The starting design is a 123-residue nanobody, modelled with its CDR3 lying along a strand and a helix of the target, a Streptomyces protein containing a resolvase/invertase-type recombinase catalytic domain.

Target sequence: MTNQELPLIYGYMRVPRSHTDEELLALERGLQRFAASEGYQYATTFQEFVPGCTGAFGALVAELTRVGGRHVVVPTIDHLALHPLLQVHMLAKLELDAGAEVFEVVES

Starting design: QVQLVESGGALVQPGGSLRLSCAASGFTVSTASMRWYRQAPGKEREWVAGINSGNGSTSYEDSVKGRFTISRDDARNTVYLQMNSLKPEDTAVYYCAAHLREEGALSLYKKYWGQGTQVTVSS

Computed backbone of the complex, before any changes:
Amino acid sequence: MTNQELPLIYGYMRVPRSHTDEELLALERGLQRFAASEGYQYATTFQEFVPGCTGAFGALVAELTRVGGRHVVVPTIDHLALHPLLQVHMLAKLELDAGAEVFEVVES
Amino acid sequence: QVQLVESGGALVQPGGSLRLSCAASGFTVSTASMRWYRQAPGKEREWVAGINSGNGSTSYEDSVKGRFTISRDDARNTVYLQMNSLKPEDTAVYYCAAHLREEGALSLYKKYWGQGTQVTVSS
Repeated sequence: MTNQELPLIYGYMRVPRSHTDEELLALERGLQRFAASEGYQYATTFQEFVPGCTGAFGALVAELTRVGGRHVVVPTIDHLALHPLLQVHMLAKLELDAGAEVFEVVES
Repeated sequence: QVQLVESGGALVQPGGSLRLSCAASGFTVSTASMRWYRQAPGKEREWVAGINSGNGSTSYEDSVKGRFTISRDDARNTVYLQMNSLKPEDTAVYYCAAHLREEGALSLYKKYWGQGTQVTVSS
């Protein structure tokens, strides 16, 4: 009722093969708790299931562009990529294509 | 270097008003998402209000909507929280925070905190 017009935030996470279903839900719940505790409306989670792939990341960028969304949360930056140069590349794409603000649940 | 300094916290009676200030240095407040949080004794810190970068759209937590107003003064590089109709449950340390991008950090934003200012609402 009174939380109208909270800015939207989107989640992105990689789904490690070693994680149980419970561990996956806990990660997603962490993204949702971040949104609630920071005054965002949680929109949805984009999950990357295949190691080395970026299909879900591409879908995230497309959705942000489509709706004019600006906020993304990840569990840690490693969920974008493990290699620092790839992290920079993906952050650059989010900035250039979507003007996005990216946050980590676990602050660095 | 980014620095946030809150001021204006005081002891006030129920129904009273108070204006908190958050003076920023090291960045321009209009380029950041500026927020107020509060933490009551023994409780987790909670978001209270925010003003977005750019267009300055504002948002509020349910329990303060209609009573608190966040605003921004770009000339003084300062963010305010006007608190009206104060209640004992508003008693907390109030923190200013900024979500901003450091130079060269691309789209990755970091949160910076002030030290807090105490607000006590008591008869």

Binder residues S107 and Y109 pair backbones with target V102, while framework residues Y37 and W47 rest against target E38. Numbering runs sequentially along each chain, and residues belong to the binder unless marked as the target's. Every verdict on binding rests on a predicted interface: structures and outcomes are computed, not measured.

## Mutant 1: R101Y

Problem: In CDR3, R101 forms a salt bridge with target E95. What does R101Y do?

Solution: It scores far below the start, with no reliable pose. Tyrosine probably cannot replace the positive charge facing this acidic helix residue.

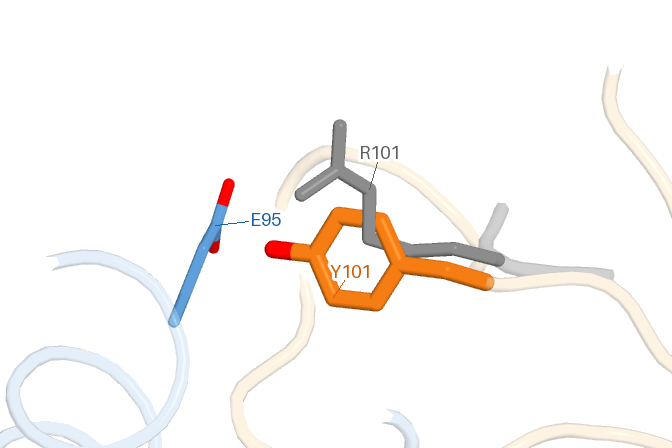
R101Y laid onto the starting pose near target E95, with the old side chain gray, the new one orange and the target blue. Each close-up shows one of several predicted models, with close polar atoms joined by dashes; the discussion ignores those that don't recur across predictions.

## Mutant 2: N52E

Problem: N52 in CDR2 grazes target P7. How does N52E fare?

Solution: It comes out ahead in the prediction and becomes the current lead. E52 hydrogen-bonds to target H71, while R35 loses contact with target Y40. These changes alone may not explain the gain.

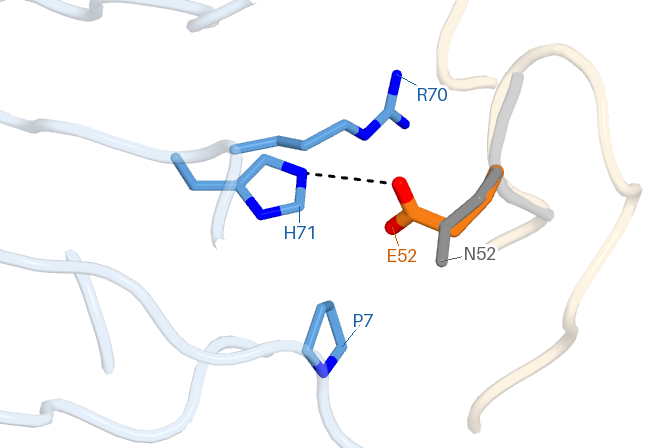
N52E with target P7, R70 and H71.

## Mutant 3: E52N + S107F + L108P

Problem: E52 bonds to target H71. In CDR3, S107 hydrogen-bonds to target L91, E95 and V102, and L108 lies against target I77, L91, V102 and E104. What follows from E52N + S107F + L108P?

Solution: The mutant is predicted to bind far worse and cannot be placed confidently. Proline may distort the paired backbone, but its effect is not isolated.

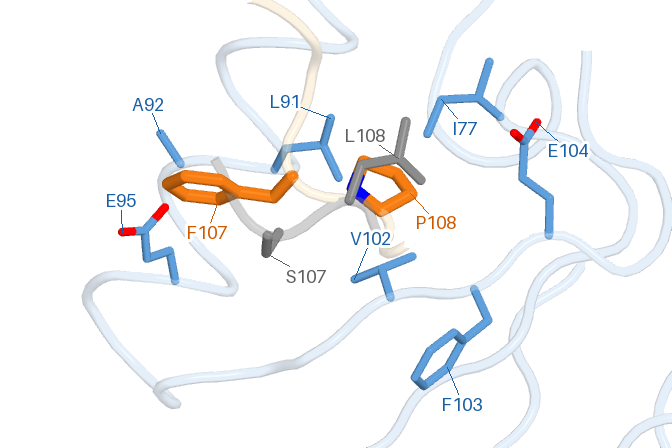
S107F + L108P laid onto the lead's pose near target I77, L91, E95 and V102.

## Mutant 4: S107F

Problem: S107 ties CDR3 to target L91, E95 and V102. What about S107F alone?

Solution: It scores below the current lead. F107 spreads over the target helix from V88 to L96, but serine's hydrogen bonds vanish and L106 leaves target L91 and A92. The ring seems to crowd a close fit.

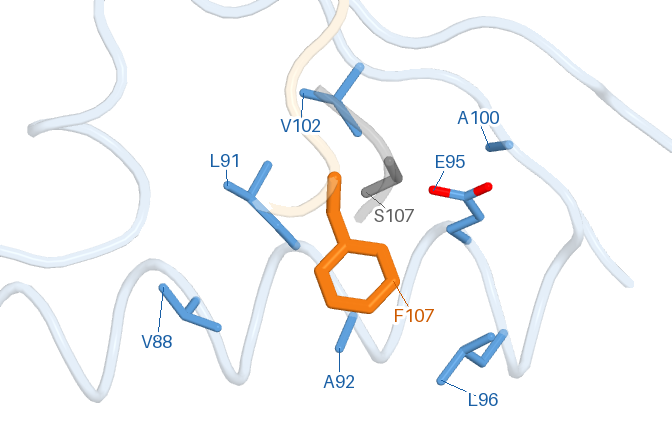
S107F with target V88, L91, A92, E95 and L96.

## Mutant 5: R35Y

Problem: R35 in CDR1 hydrogen-bonds to the backbone of target E38. How does R35Y compare?

Solution: It falls far behind in the prediction, leaving no dependable pose. A rigid ring may be unable to reproduce arginine's bond.

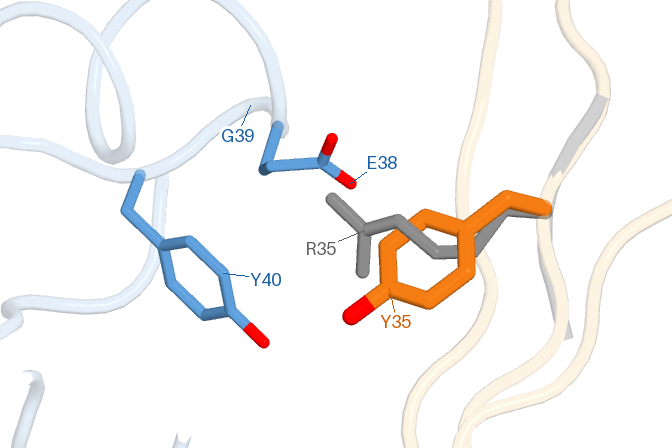
R35Y laid onto the lead's pose near target E38, G39 and Y40.

## Mutant 6: R35Q

Problem: R35Q puts a flexible, neutral side chain where arginine reaches target E38. What happens?

Solution: Predicted binding is far worse, again without a trustworthy pose. Glutamine can donate hydrogen bonds, so arginine's length or charge probably matters.

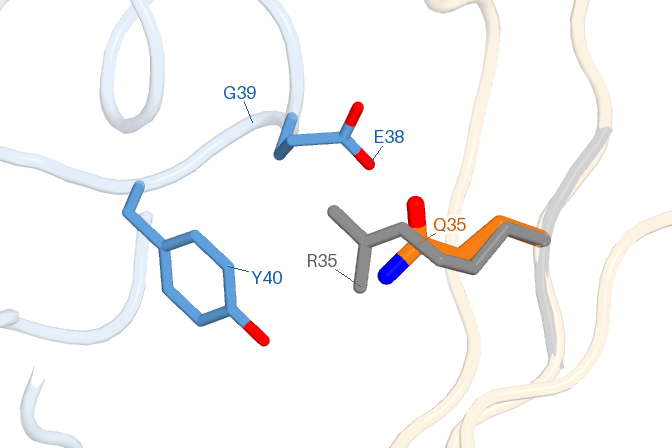
R35Q laid onto the lead's pose near target E38, G39 and Y40.

## Mutant 7: E52I

Problem: E52 hydrogen-bonds to target H71. What does the nonpolar replacement E52I change?

Solution: It scores about level, and the current lead keeps E52. I52 only brushes target P7 and R70, while S53 gains a backbone bond to target R70 and R35 packs against target E38. The bond to target H71 appears dispensable.

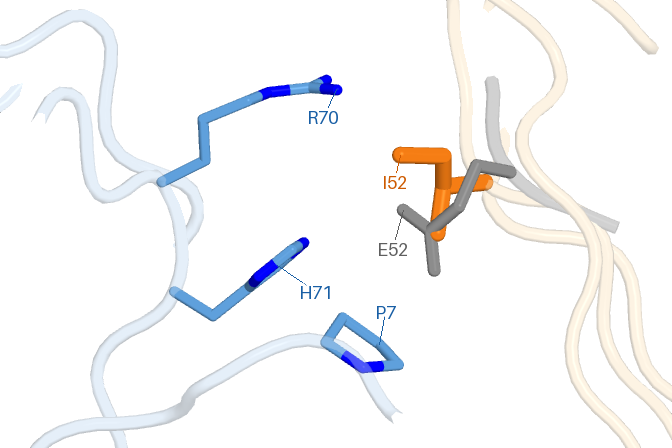
E52I with target P7, R70 and H71.

## Mutant 8: E52N + H99R + S107F

Problem: E52 meets target H71, H99 in CDR3 meets target E38 and F103, and S107 bonds to target L91, E95 and V102. Where does E52N + H99R + S107F rank?

Solution: It scores below the current lead. The pose shifts, and R99 forms salt bridges with target E101 and E107. N52 has no steady partner, and F107 again lacks serine's bonds, which may account for part of the decline.

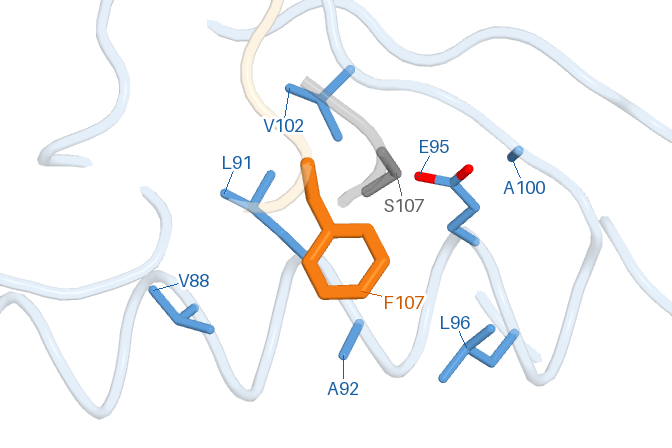
S107F with target L91, A92, E95 and L96.

## Mutant 9: K111N

Problem: K111 in CDR3 makes a salt bridge with target E38 and a backbone bond to target E107. What does K111N do?

Solution: The mutant is predicted to bind worse. Both interactions go, and N111 merely skims target E38, which likely prefers a longer, positive partner.

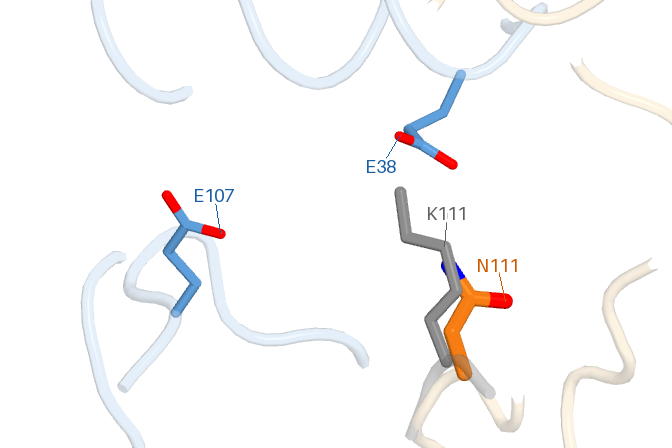
K111N with target E38 and E107.

## Mutant 10: K110T

Problem: Neighbouring K110 forms a salt bridge with target E104 and leans on target E107. How does K110T fare?

Solution: It comes out behind in the prediction. T110 makes no lasting contact, and K111 loses its bond to target E107. Removing a positive charge from this acidic stretch is a plausible cause.

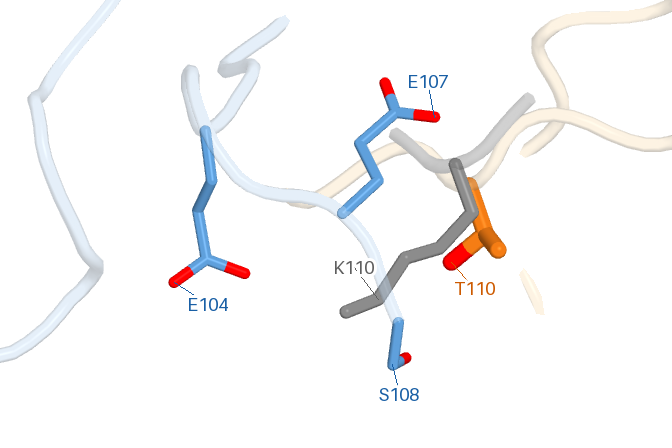
K110T with target E104, E107 and S108.

## Mutant 11: S59K

Problem: S59 in CDR2 lightly touches target E5, L6 and P7. What comes of S59K?

Solution: This replacement scores below the current lead. K59 only grazes target E5 and P7, and R35 regains target Y40. The contacts do not explain the drop.

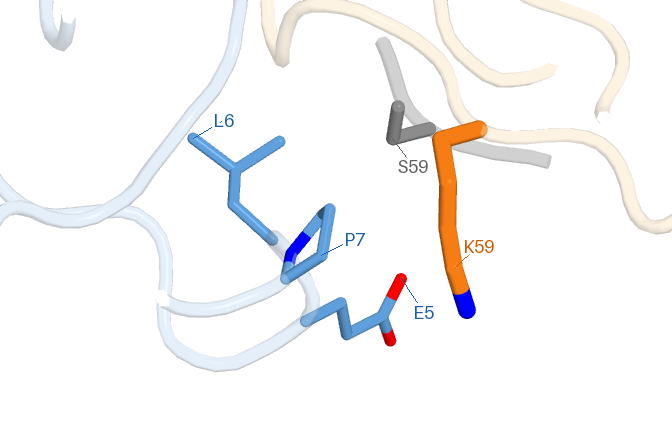
S59K with target E5, L6 and P7.

## Mutant 12: E102R

Problem: E102 in CDR3 has no steady contact with the target. What does reversing its charge with E102R do?

Solution: The mutant is predicted to bind better and becomes the current lead. R102 hydrogen-bonds to target S108 and takes over from K110 in bridging to target E104. A positive side chain probably suits the target's acidic C-terminal stretch better than a negative one.

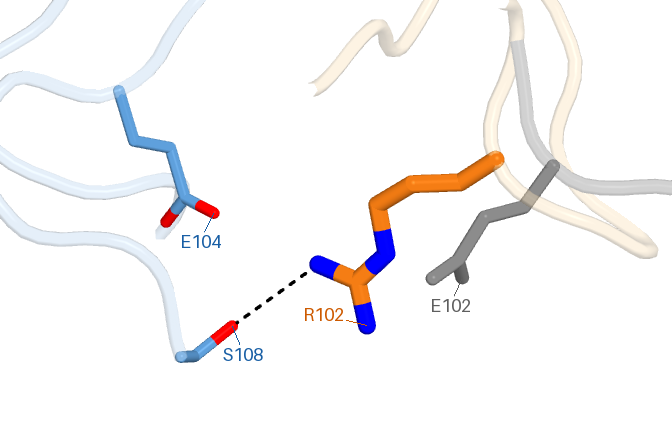
E102R with target E104 and S108.

## Mutant 13: H99R + L106I + K110S

Problem: H99 now contacts target Y40 and F103, L106 rests on target L91 and A92, and K110 brushes target F103 and E107. How does H99R + L106I + K110S compare?

Solution: The prediction puts it behind. R99 adds a salt bridge with target E38, I106 also reaches target E95, and S110 hardly meets the target. Nothing in these contacts clearly explains the loss or singles out a replacement.

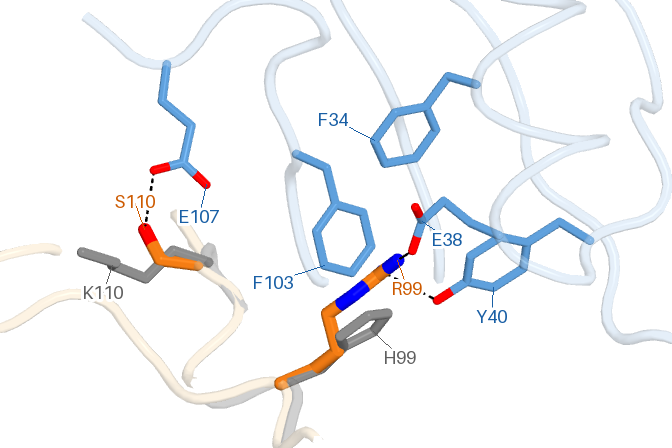
H99R + K110S with target E38, Y40, F103 and E107.

## Mutant 14: R35N + S59I + L108V

Problem: R35 bonds to the backbone of target E38, S59 skims target E5 to P7, and L108 packs against target L91 and V102. What about R35N + S59I + L108V?

Solution: It scores far below the current lead, and no reliable pose emerges. Losing R35 is a likely contributor, given its single replacements, though the other changes may also cost something.

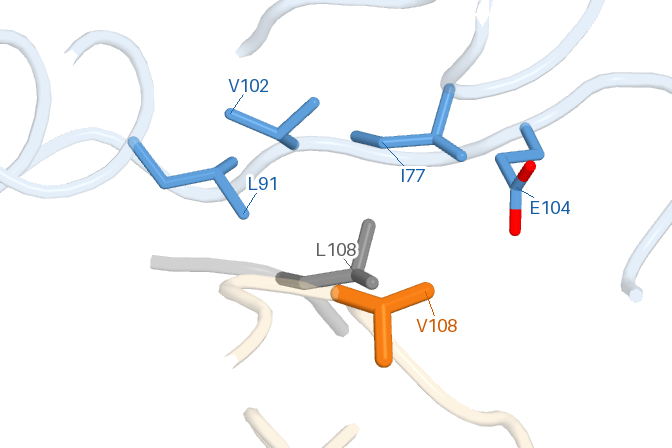
L108V laid onto the lead's pose near target I77, L91, V102 and E104.

## Mutant 15: S107Y

Problem: S107 bonds to the backbones of target L91 and V102 and touches target E95. How does S107Y fare?

Solution: It is predicted to bind far worse. Like phenylalanine, tyrosine covers the target helix, gives up serine's bonds and moves L106 off target L91 and A92. Its hydroxyl apparently cannot compensate for its bulk.

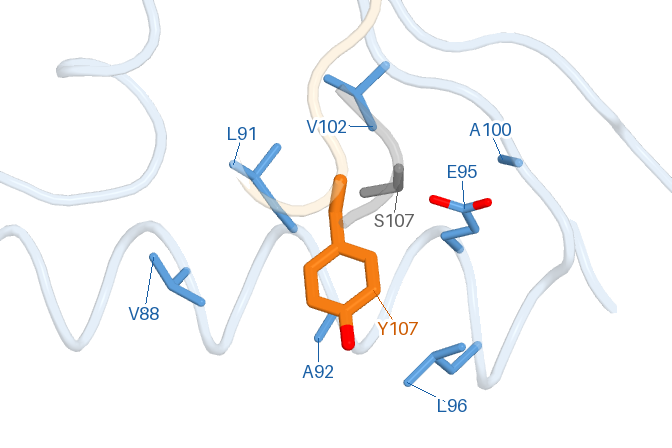
S107Y with target V88, L91, A92, E95 and L96.

## Mutant 16: S53R + T58Y + K110Y

Problem: In CDR2, S53 grazes target R70 and E101, and T58 grazes target E5. K110 brushes target F103 and E107. Where does S53R + T58Y + K110Y rank?

Solution: It scores above the current lead and replaces it. R53 forms a salt bridge with target E101 and hydrogen bonds with target G99 and R70, despite the latter's like charge. Y58 lies on target M1 to N3 and pairs backbones with target T2 and Q4, while Y110 has no steady contact. The broader CDR2 interface may explain the gain, but no replacement is tested alone.

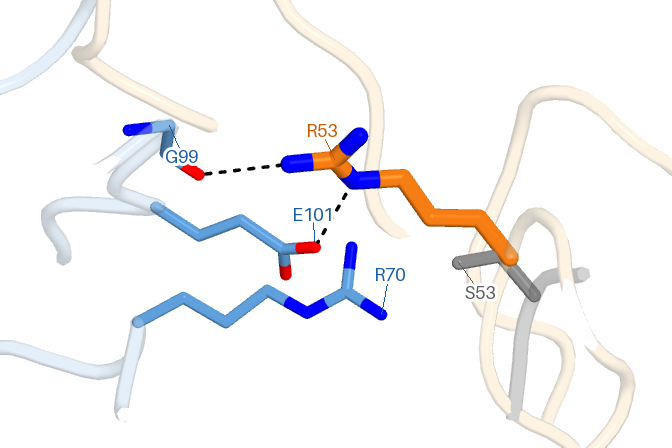
S53R with target R70, G99 and E101.

## What this target wants

Mutant 16 is the best of the series. It carries N52E + S53R + T58Y + E102R + K110Y and is predicted to bind far better than the start, with a confidently modelled interface.

Final design: QVQLVESGGALVQPGGSLRLSCAASGFTVSTASMRWYRQAPGKEREWVAGIERGNGSYSYEDSVKGRFTISRDDARNTVYLQMNSLKPEDTAVYYCAAHLRREGALSLYYKYWGQGTQVTVSS

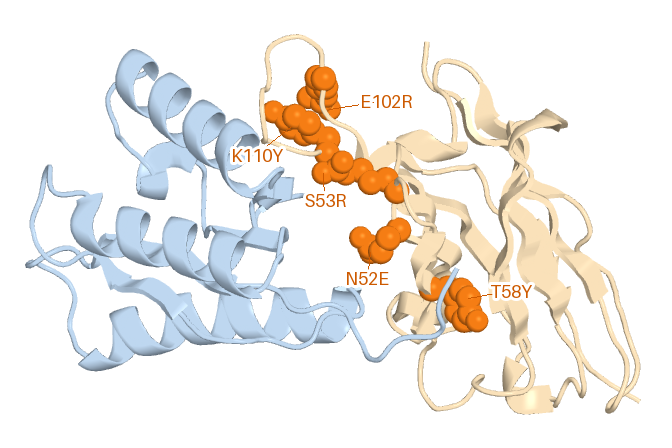
The final complex, with the target pale blue, the binder pale orange and side chains that differ from the start as orange spheres.

The predictions favor long, positive side chains facing this acidic target: R35 at the backbone of target E38, K111 at its carboxylate, R101 at target E95 and R102 at target E104. They also favor a small, hydrogen-bonding serine at 107. Around it, L106, L108 and Y109 supply hydrophobic packing, as do Y37 and W47 in the framework, though none is tested alone. In CDR2, position 52 accepts glutamate or isoleucine, and R53 and Y58 are favored as a set with Y110.

The predictions argue against aromatic rings at 101 or 107, lysine at 59, and neutral replacements for R35 or K111. Added packing appears to be a poor trade when it costs the hydrogen bonds that hold CDR3 against the target's backbone.